# A nanobody against an acidic patch of a phosphotransferase domain

An aspartate on one of the target's helices sits at the centre of this site, with a run of the starting nanobody's CDR2 residues hydrogen-bonded to it. The target is an aminoglycoside phosphotransferase domain-containing protein from Actinosynnema sp. ALI-1.44. All structures and binding effects described here are computed, and none is measured.

Target sequence: MVHNDFSPHNLLVDTSGTLTGILDFGDVVRTAVVFDLAIALSNLLRADAEDLWAAPLAWLRGYVRVRPVPDEELALLPLLCTARLVQRALIASWRAQRDPARAAYVLSHASRDWATAHAARTGLDTTADRILEVRR

Starting nanobody: QVQLVESGGGLVQAGGSLRLSCAASGITGPFLAMAWYRQDPGKQRALVARILRFGSTEYDDSVKGRFTISRDNAKNTVHLQMNSLKPEDTAVYYCNAEDGTTQADYWGQGTQVTVSS

Co-folded model of the target and the binder:
């Protein structure tokens, strides 16, 4: 292994979390950008919004004007946002087991993340099409 | 170079069906959008149906319920299933593809659809 070690951002996973591939070094840089985008968009998703994707898409439209993102990476964002929210909810559940005194606080945030992940999972293909049209 | 080749046009009686197909070559990834337009003599091309990469569709109101657009991204093909055809559906139909990477539009040479009474 060269000094450019792989990180969690270097791995391809499916919707179940199963490892499906390891990117070469050039692809690693591109993959890290899309994961950072998924985190940013996931923080803008709110299950109680009338249009779950309105705020994330407005933000993304501004982003892609100044930094081009390949279509294949943009198309992954609905799935990656959903996966990010699930990951965050699972970490909260693990933390609640280890710190019962704070369990109610941590699990209330996990409940919001589960609701948002469920909403985001609905209509993944429709959302992917909306994202790909963002720079039109 | 990108080429679009239409097929499936022809003469059909009113009430009949035709299936238009369009195959694209010269590109390695799927198009952002593929569409069918029609052109009547002396008029500009008008959208008939459009389909995005992941299946979102748009139809002209006059064809809703009668025409169905579909695409196969692996083959870079788009199809228009035309049912319950009417004489007013007679036109030259053009395949269109939009490349999201280059933002270029590509057009086929057109295929004649003629619906007789």
């Amino acid at each position: 292994m060269v000094h450019n070690d792989f990180s969690p951002h270097n791995l391809l996973v499916d919707t179940s979390g199963t490892l499906t591939g390891i990117l070469d070094f050039g692809d690693v840089v591109r993959t890290a950008v899309v994961f950072d985008l998924a985190i940013a968009l996931s923080n803008l998703l709110r299950a109680d919004a009338e249009d779950l994707w309105a705020a994330p898409l407005a933000w993304l439209r501004g982003y892609v004007r100044v930094r081009p993102v390949p279509d294949e990476e943009l198309a992954l964002l609905p799935l990656l946002c959903t996966a990010r929210l699930v990951q965050r909810a699972l970490i909260a559940s693990w933390r609640a087991q280890r710190d019962p005194a704070r369990a109610a606080y941590v699990l209330s945030h996990a409940s919001r993340d589960w609701a948002t992940a469920h909403a985001a999972r609905t209509g993944l293909d429709t959302t992917a099409d909306r994202i790909l049209e963002v720079r039109r | 170079q990108v080429q679009l080749v239409e097929s499936g046009g022809g003469l059909v009686q009113a009430g009949g069906s035709l299936r238009l197909s369009c195959a694209a070559s010269g590109i390695t990834g799927p198009f952002l959008a593929m569409a069918w337009y029609r052109q009547d003599p002396g008029k500009q091309r008008a959208l008939v149906a459009r389909i995005l990469r992941f299946g979102s569709t748009e139809y002209d109101d006059s064809v809703k319920g009668r025409f169905t657009i579909s695409r196969d991204n692996a083959k870079n093909t788009v199809h228009l299933q035309m049912n319950s055809l009417k004489p007013e559906d007679t036109a030259v139909y053009y395949c269109n593809a939009e490349d999201g990477t280059t933002q270029a539009d590509y057009w086929g040479q057109g295929t004649q659809v003629t619906v007789s009474s």

Numbering runs sequentially along each chain and follows no antibody scheme. The central aspartate is target D129, which bonds with the backbone of binder residues 53 to 56. Binder F54 lies against target A75, D125, A128, D129 and L132, while binder L32 and L52 add packing nearby. Salt bridges join binder R50, R53 and E98 to target E133, E72 and R136, respectively.

Each variant is built on the incumbent, the best design so far, which stays in place unless a replacement is stated.

## The charged rim and the CDR2 face

Computationally, the binder carrying R50->L and E98->I compares very unfavorably with the starting design. No reliable pose emerges. Aliphatic side chains cannot form the salt bridges to target E133 and R136, a plausible cause, although the two losses cannot be separated.

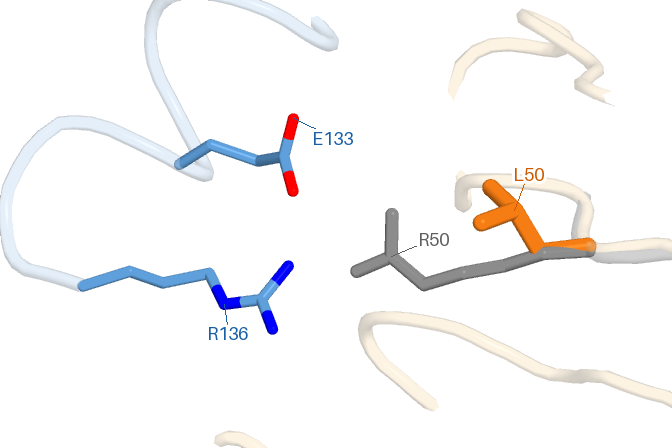
R50->L near target E133 and R136, overlaid on the incumbent's pose, with the old side chain gray, the new one orange and target residues blue. These views use one predicted model apiece and draw its polar contacts as dashes; the description keeps to bonds found in a majority of the models.

For L32->R, G55->R and E98->N, predicted affinity improves on the incumbent. Binder R32 keeps the leucine's packing against target L132, bonds to its backbone and reaches target D71 with a salt bridge, despite approaching the like-charged target R135. Binder R55 retains the backbone bond to target D129, and N98 gives up the bridge to target R136. Added positive charge may suit this acidic surface. The variant becomes the incumbent.

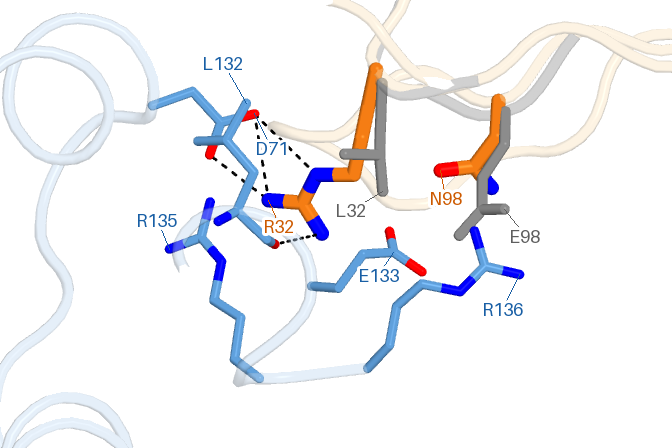
L32->R and E98->N with target D71, L132, E133, R135 and R136.

Together, R32->N, R53->I and F54->N are expected to impair binding severely. The complex cannot be placed with confidence. The bridge to target D71 depends on binder R32, all three original side chains touch target L132, and a small polar asparagine is unlikely to cover the surface that F54 does.

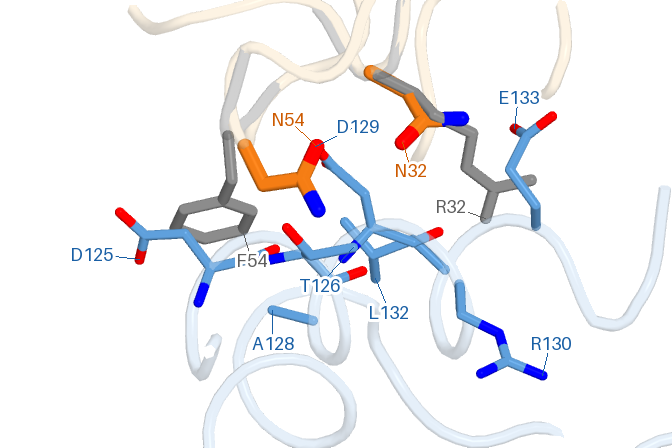
F54->N and R32->N on the incumbent's pose, near target D125, A128, D129 and L132.

In simulations of the complex, the variant with L52->G and T101->M is predicted to bind less favorably than the incumbent. Binder L52 rests on target D129 and E133, whereas glycine only grazes D129, and the bridge from binder R50 to target E133 disappears. Binder M101 finds no lasting contact, but threonine has little to lose. The missing leucine, which may also brace R50, is the likelier cause.

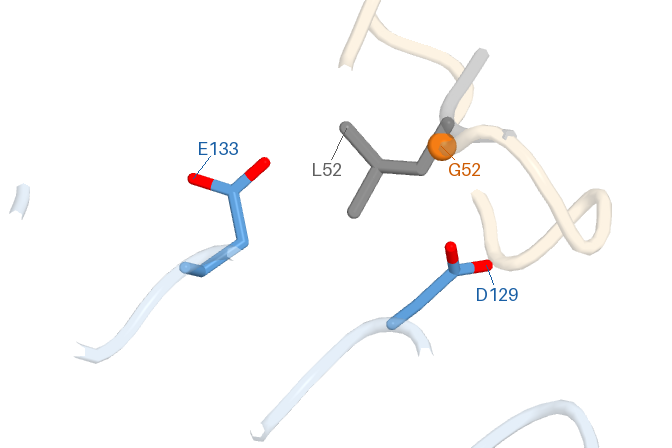
L52->G beside target D129 and E133.

The binder carrying R32->S, L52->K, F54->H and S56->N is computed to fare much worse than the incumbent. Its pose is uncertain. The mutations remove the arginine that reaches target D71 and alter three side chains around target D129, including the hydrogen-bonding serine, so no single cause stands out.

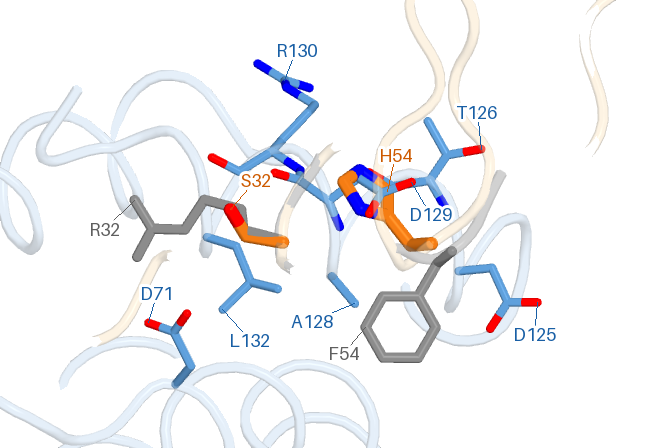
F54->H and R32->S on the incumbent's pose, near target D71, D125, D129 and L132.

## CDR1, CDR3 and the target's loops

With R32->L, N98->E and T101->Y, predicted affinity declines steeply. No dependable pose is found. The first two mutations restore starting residues, giving up the bridge to target D71 and returning a negative charge. Tyrosine may be too bulky where threonine just brushes target D71 and R135, but the contacts do not settle the matter.

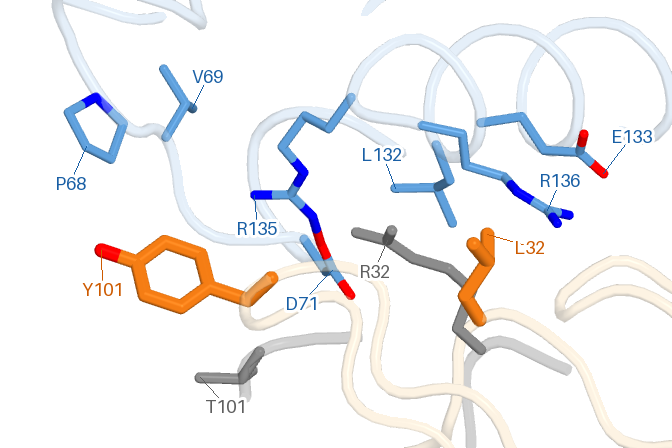
R32->L and T101->Y with target P68, V69, D71, L132 and R135.

The pair N98->A and T101->M is predicted to make little difference to binding. Binder A98 loses a marginal contact with target R136, and M101 settles against target P70. Meanwhile, binder R32 trades its bridge with target D71 for one with E133, leaving the L132 backbone and moving away from R135. Gains and losses appear to cancel, and neither mutation is kept here.

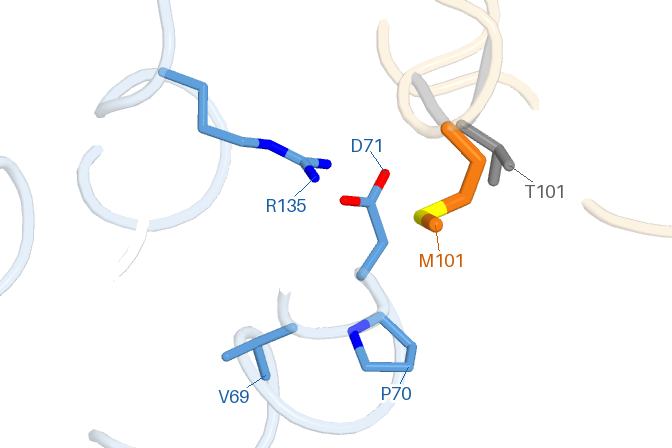
T101->M with target V69, P70, D71 and R135.

When modelled with the target, the variant with L52->E and N98->Q is expected to bind far less favorably than the incumbent. It has no well-defined pose. Binder N98 makes little contact, so suspicion falls on position 52, where a carboxylate would replace leucine against target D129 and E133 and probably repel both.

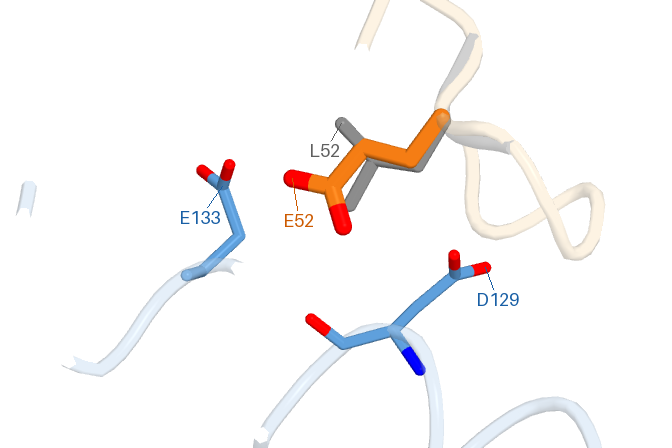
L52->E on the incumbent's pose, beside target D129 and E133.

Computationally, the binder carrying R32->I, R55->G, N98->A and T101->M compares favorably with the incumbent. Binder I32 gives up the bridge to target D71 and packs against target L132 and R136, while G55 preserves the backbone bond to target D129. Binder A98 remains marginal, but the rest of CDR3 engages. Binder M101 lies against target P68 and V69 with a backbone bond to D71, binder G100 bonds through the backbone to target R135, and binder D105 pairs with target R136. Binder D99 does come close to the like-charged target D71.

Because N98->A with T101->M is computed to be about neutral on its own, the predicted gain seems to need the change at 32, at 55 or at both. A compact isoleucine may leave CDR3 room to approach. This variant becomes the incumbent.

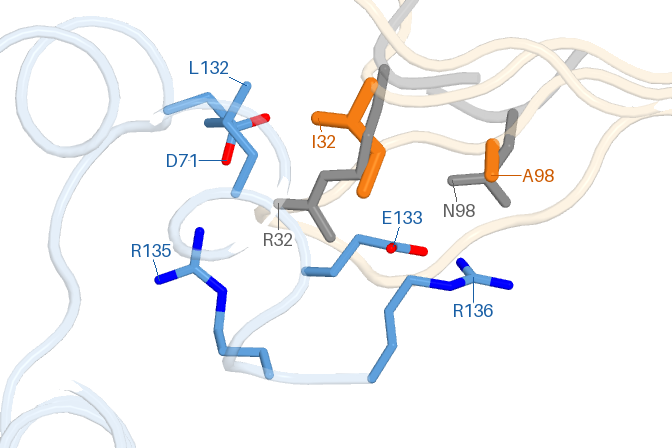
R32->I and N98->A with target D71, L132, E133, R135 and R136.

For E58->K and D99->E, the predicted effect on affinity is an improvement over the incumbent. Binder E99 no longer sits close to target D71 and makes a backbone bond to target R136. Binder I32 now also touches target D71, binder M101 reaches target R135, and binder Q103 gains a backbone bond to target R136. Position 58 has no steady contact before or after, so any contribution from lysine may come from overall charge. Both mutations are carried forward.

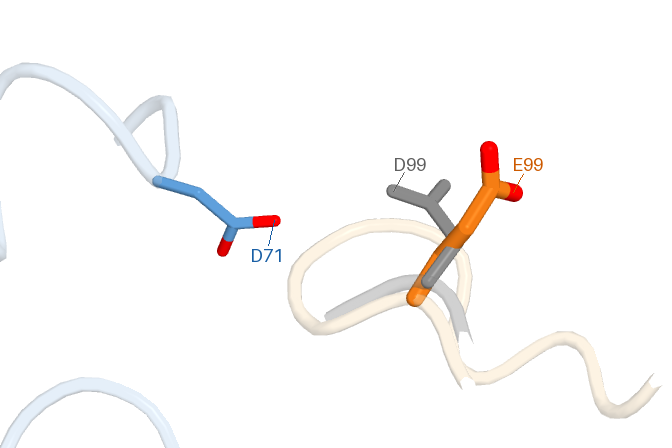
D99->E beside target D71.

## The CDR2 turn and the CDR3 backbone

Combined, R53->S, G100->A and Q103->E are expected to weaken binding greatly. The model yields no trustworthy pose. Serine cannot reproduce the bridge from binder R53 to target E72. Alanine may constrain the loop where binder G100 now bonds to target D71, and glutamate adds charge where binder Q103 meets target R135 and R136.

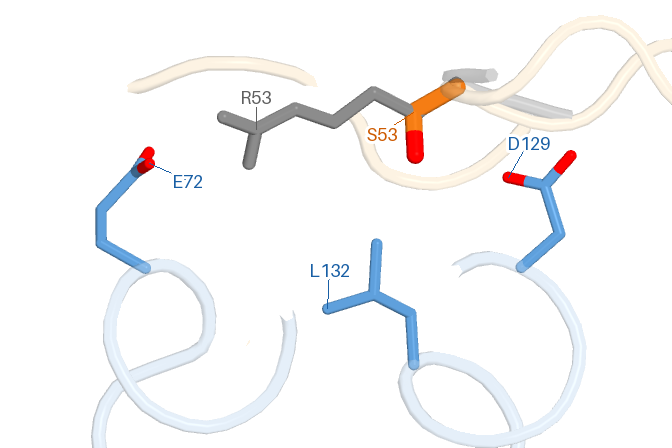
R53->S on the incumbent's pose, near target E72, D129 and L132.

In simulations, the variant with L52->N, F54->Y and A98->V is predicted to bind much less favorably than the incumbent. Its placement is unresolved. Asparagine replaces the leucine that covers target D129 and E133, and tyrosine adds a hydroxyl to a ring that may have no space for it near target A75 and A128. Valine enlarges a residue that scarcely meets target R136. Even the conservative ring change cannot be judged separately.

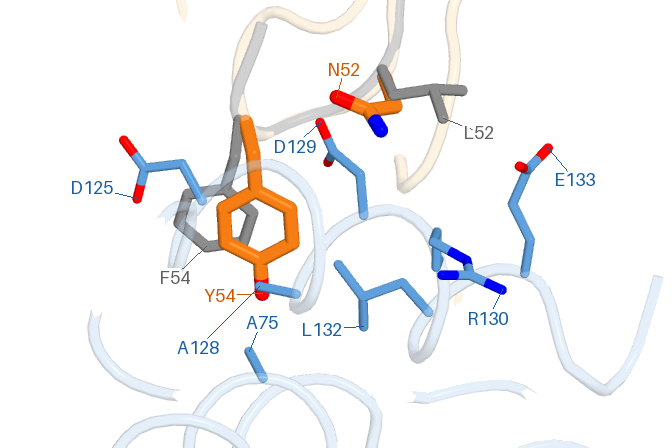
F54->Y and L52->N on the incumbent's pose, near target A75, A128, D129, L132 and E133.

The binder carrying P30->A, R53->M, S56->G and A98->G is computed to fall far below the incumbent. No convincing pose results. Binder positions 30 and 98 make little or no contact, which points toward CDR2. Methionine has no charge to offer target E72, and glycine lacks the hydroxyl that binder S56 presents to target D129.

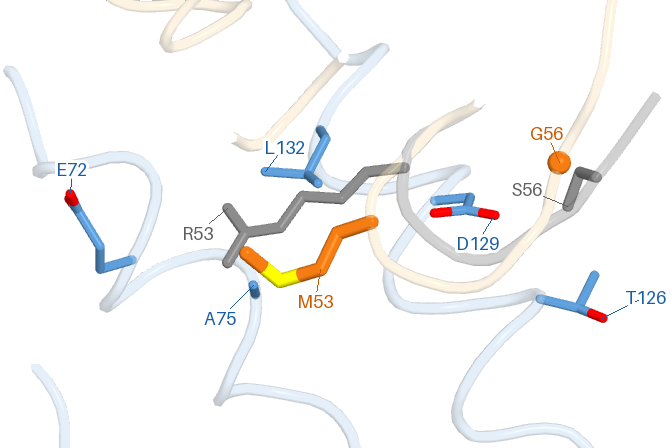
R53->M and S56->G with target E72, A75, T126, D129 and L132.

With L52->Y, F54->I, S56->F and G100->D, predicted affinity drops sharply. The binding geometry is again uncertain. Two new rings may crowd target D129, while isoleucine removes the flat surface of binder F54. Aspartate at binder position 100 would also bring negative charge toward target D71.

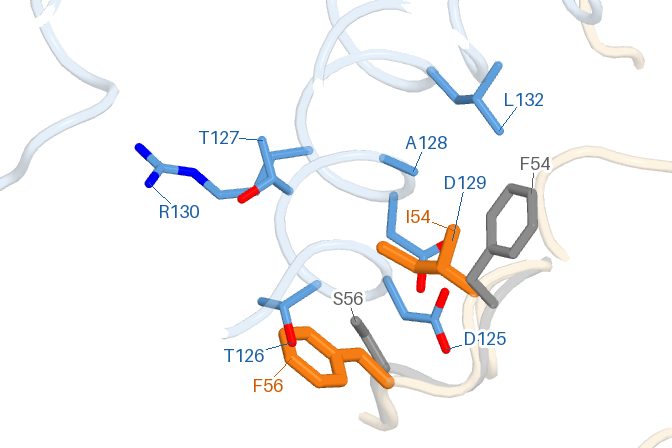
F54->I and S56->F on the incumbent's pose, near target D125, A128, D129 and L132.

The mutations F54->R, G55->Y and S56->Y are predicted to impair binding heavily. They leave no reliable pose, and all fall in the turn that holds target D129. Position 55 accommodates arginine in an earlier incumbent, so bulk there is a weaker explanation than the loss of the phenyl ring or the small serine.

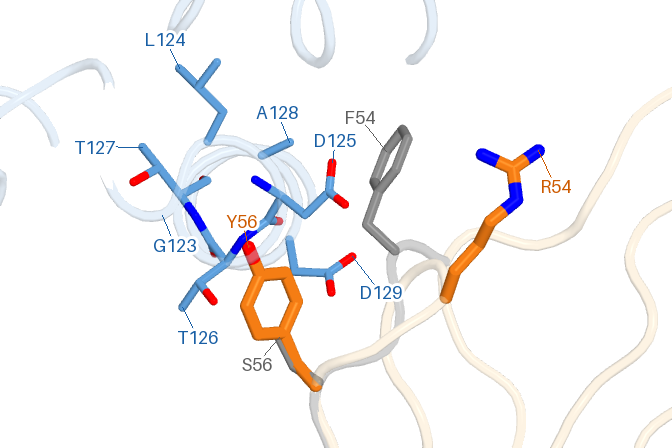
S56->Y and F54->R on the incumbent's pose, near target D125, T126, A128 and D129.

In the modelled complex, the variant with I32->R, M101->E and D105->Y is computed to bind far less favorably than the incumbent. Binder R32 only skims target L132, E133 and R136. Binder E101 bonds to the backbone of target D71 but sits near its negative charge and gives up methionine's packing on target P68 and R135. Binder Y105 loses the bridge to target R136. The bridge from binder R50 and the backbone bonds from binder E99 and G100 also vanish. Arginine at 32 belongs to an earlier predicted gain, so its value may depend on the neighbouring CDR3.

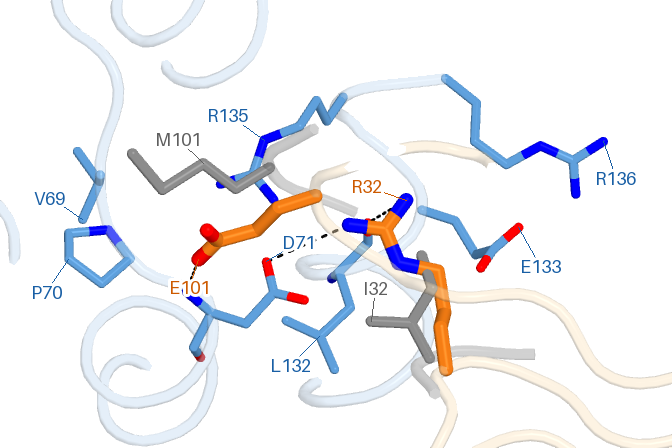
M101->E and I32->R with target P70, D71, L132, R135 and R136.

Computationally, the binder carrying F54->R and G100->H compares very poorly with the incumbent. It cannot be positioned reliably. Despite the nearby acids, arginine may be a poor substitute for a ring lying on target A75, A128 and L132. Histidine could also disturb the backbone bond from binder position 100 to target D71.

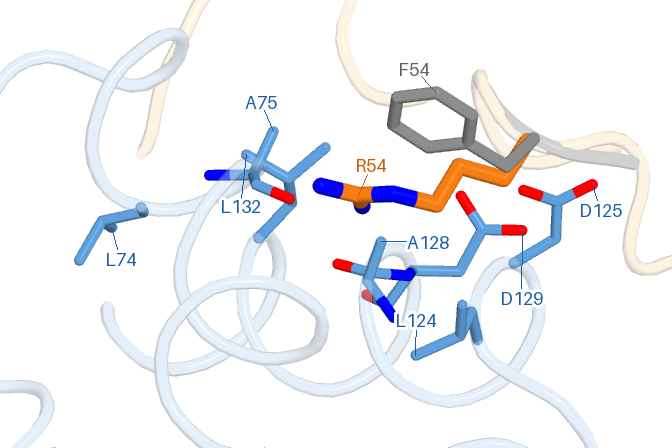
F54->R on the incumbent's pose, near target A75, D125, A128, D129 and L132.

## The interface as a whole

The best design is the incumbent established by E58->K and D99->E. It differs from the start by L32->I, E58->K, E98->A, D99->E and T101->M. Its predicted binding is far better than that of the start, and its modelled interface carries moderate confidence.

Final nanobody: QVQLVESGGGLVQAGGSLRLSCAASGITGPFIAMAWYRQDPGKQRALVARILRFGSTKYDDSVKGRFTISRDNAKNTVHLQMNSLKPEDTAVYYCNAAEGMTQADYWGQGTQVTVSS

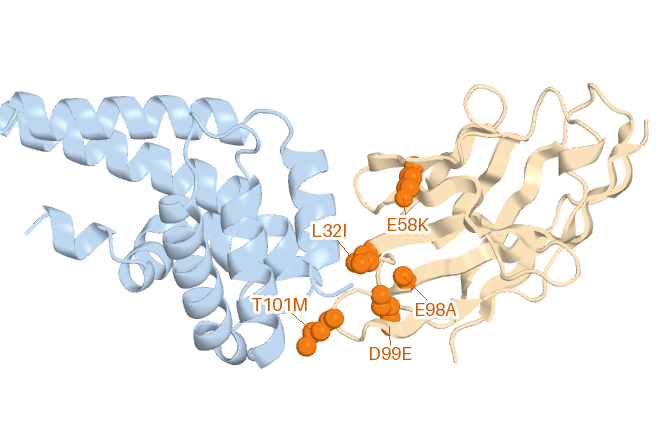
The whole final complex, with the target pale blue, the binder pale orange and side chains that differ from the start as orange spheres.

The predictions favor an intact CDR2 around target D129: leucine at binder position 52, phenylalanine at 54 and serine at 56, with arginines at 50 and 53 to meet target E133 and E72. Every variant altering one of these is predicted to bind worse, though always alongside other mutations. Position 55 contacts the target through its backbone and accepts glycine or arginine.

At the other edge, the predictions favor isoleucine at binder position 32 against target L132, together with a CDR3 that follows the target's loops. That CDR3 has glutamate at 99, glycine at 100 and glutamine at 103 making backbone bonds, methionine at 101 against target P68 and R135, and aspartate at 105 paired with target R136. The starting salt bridge from position 98 appears dispensable. The changes to avoid are those that place carboxylates beside target D71, D129 or E133, crowd position 56 or 100, or exchange the hydrophobic packing at 52 and 54 for polar side chains.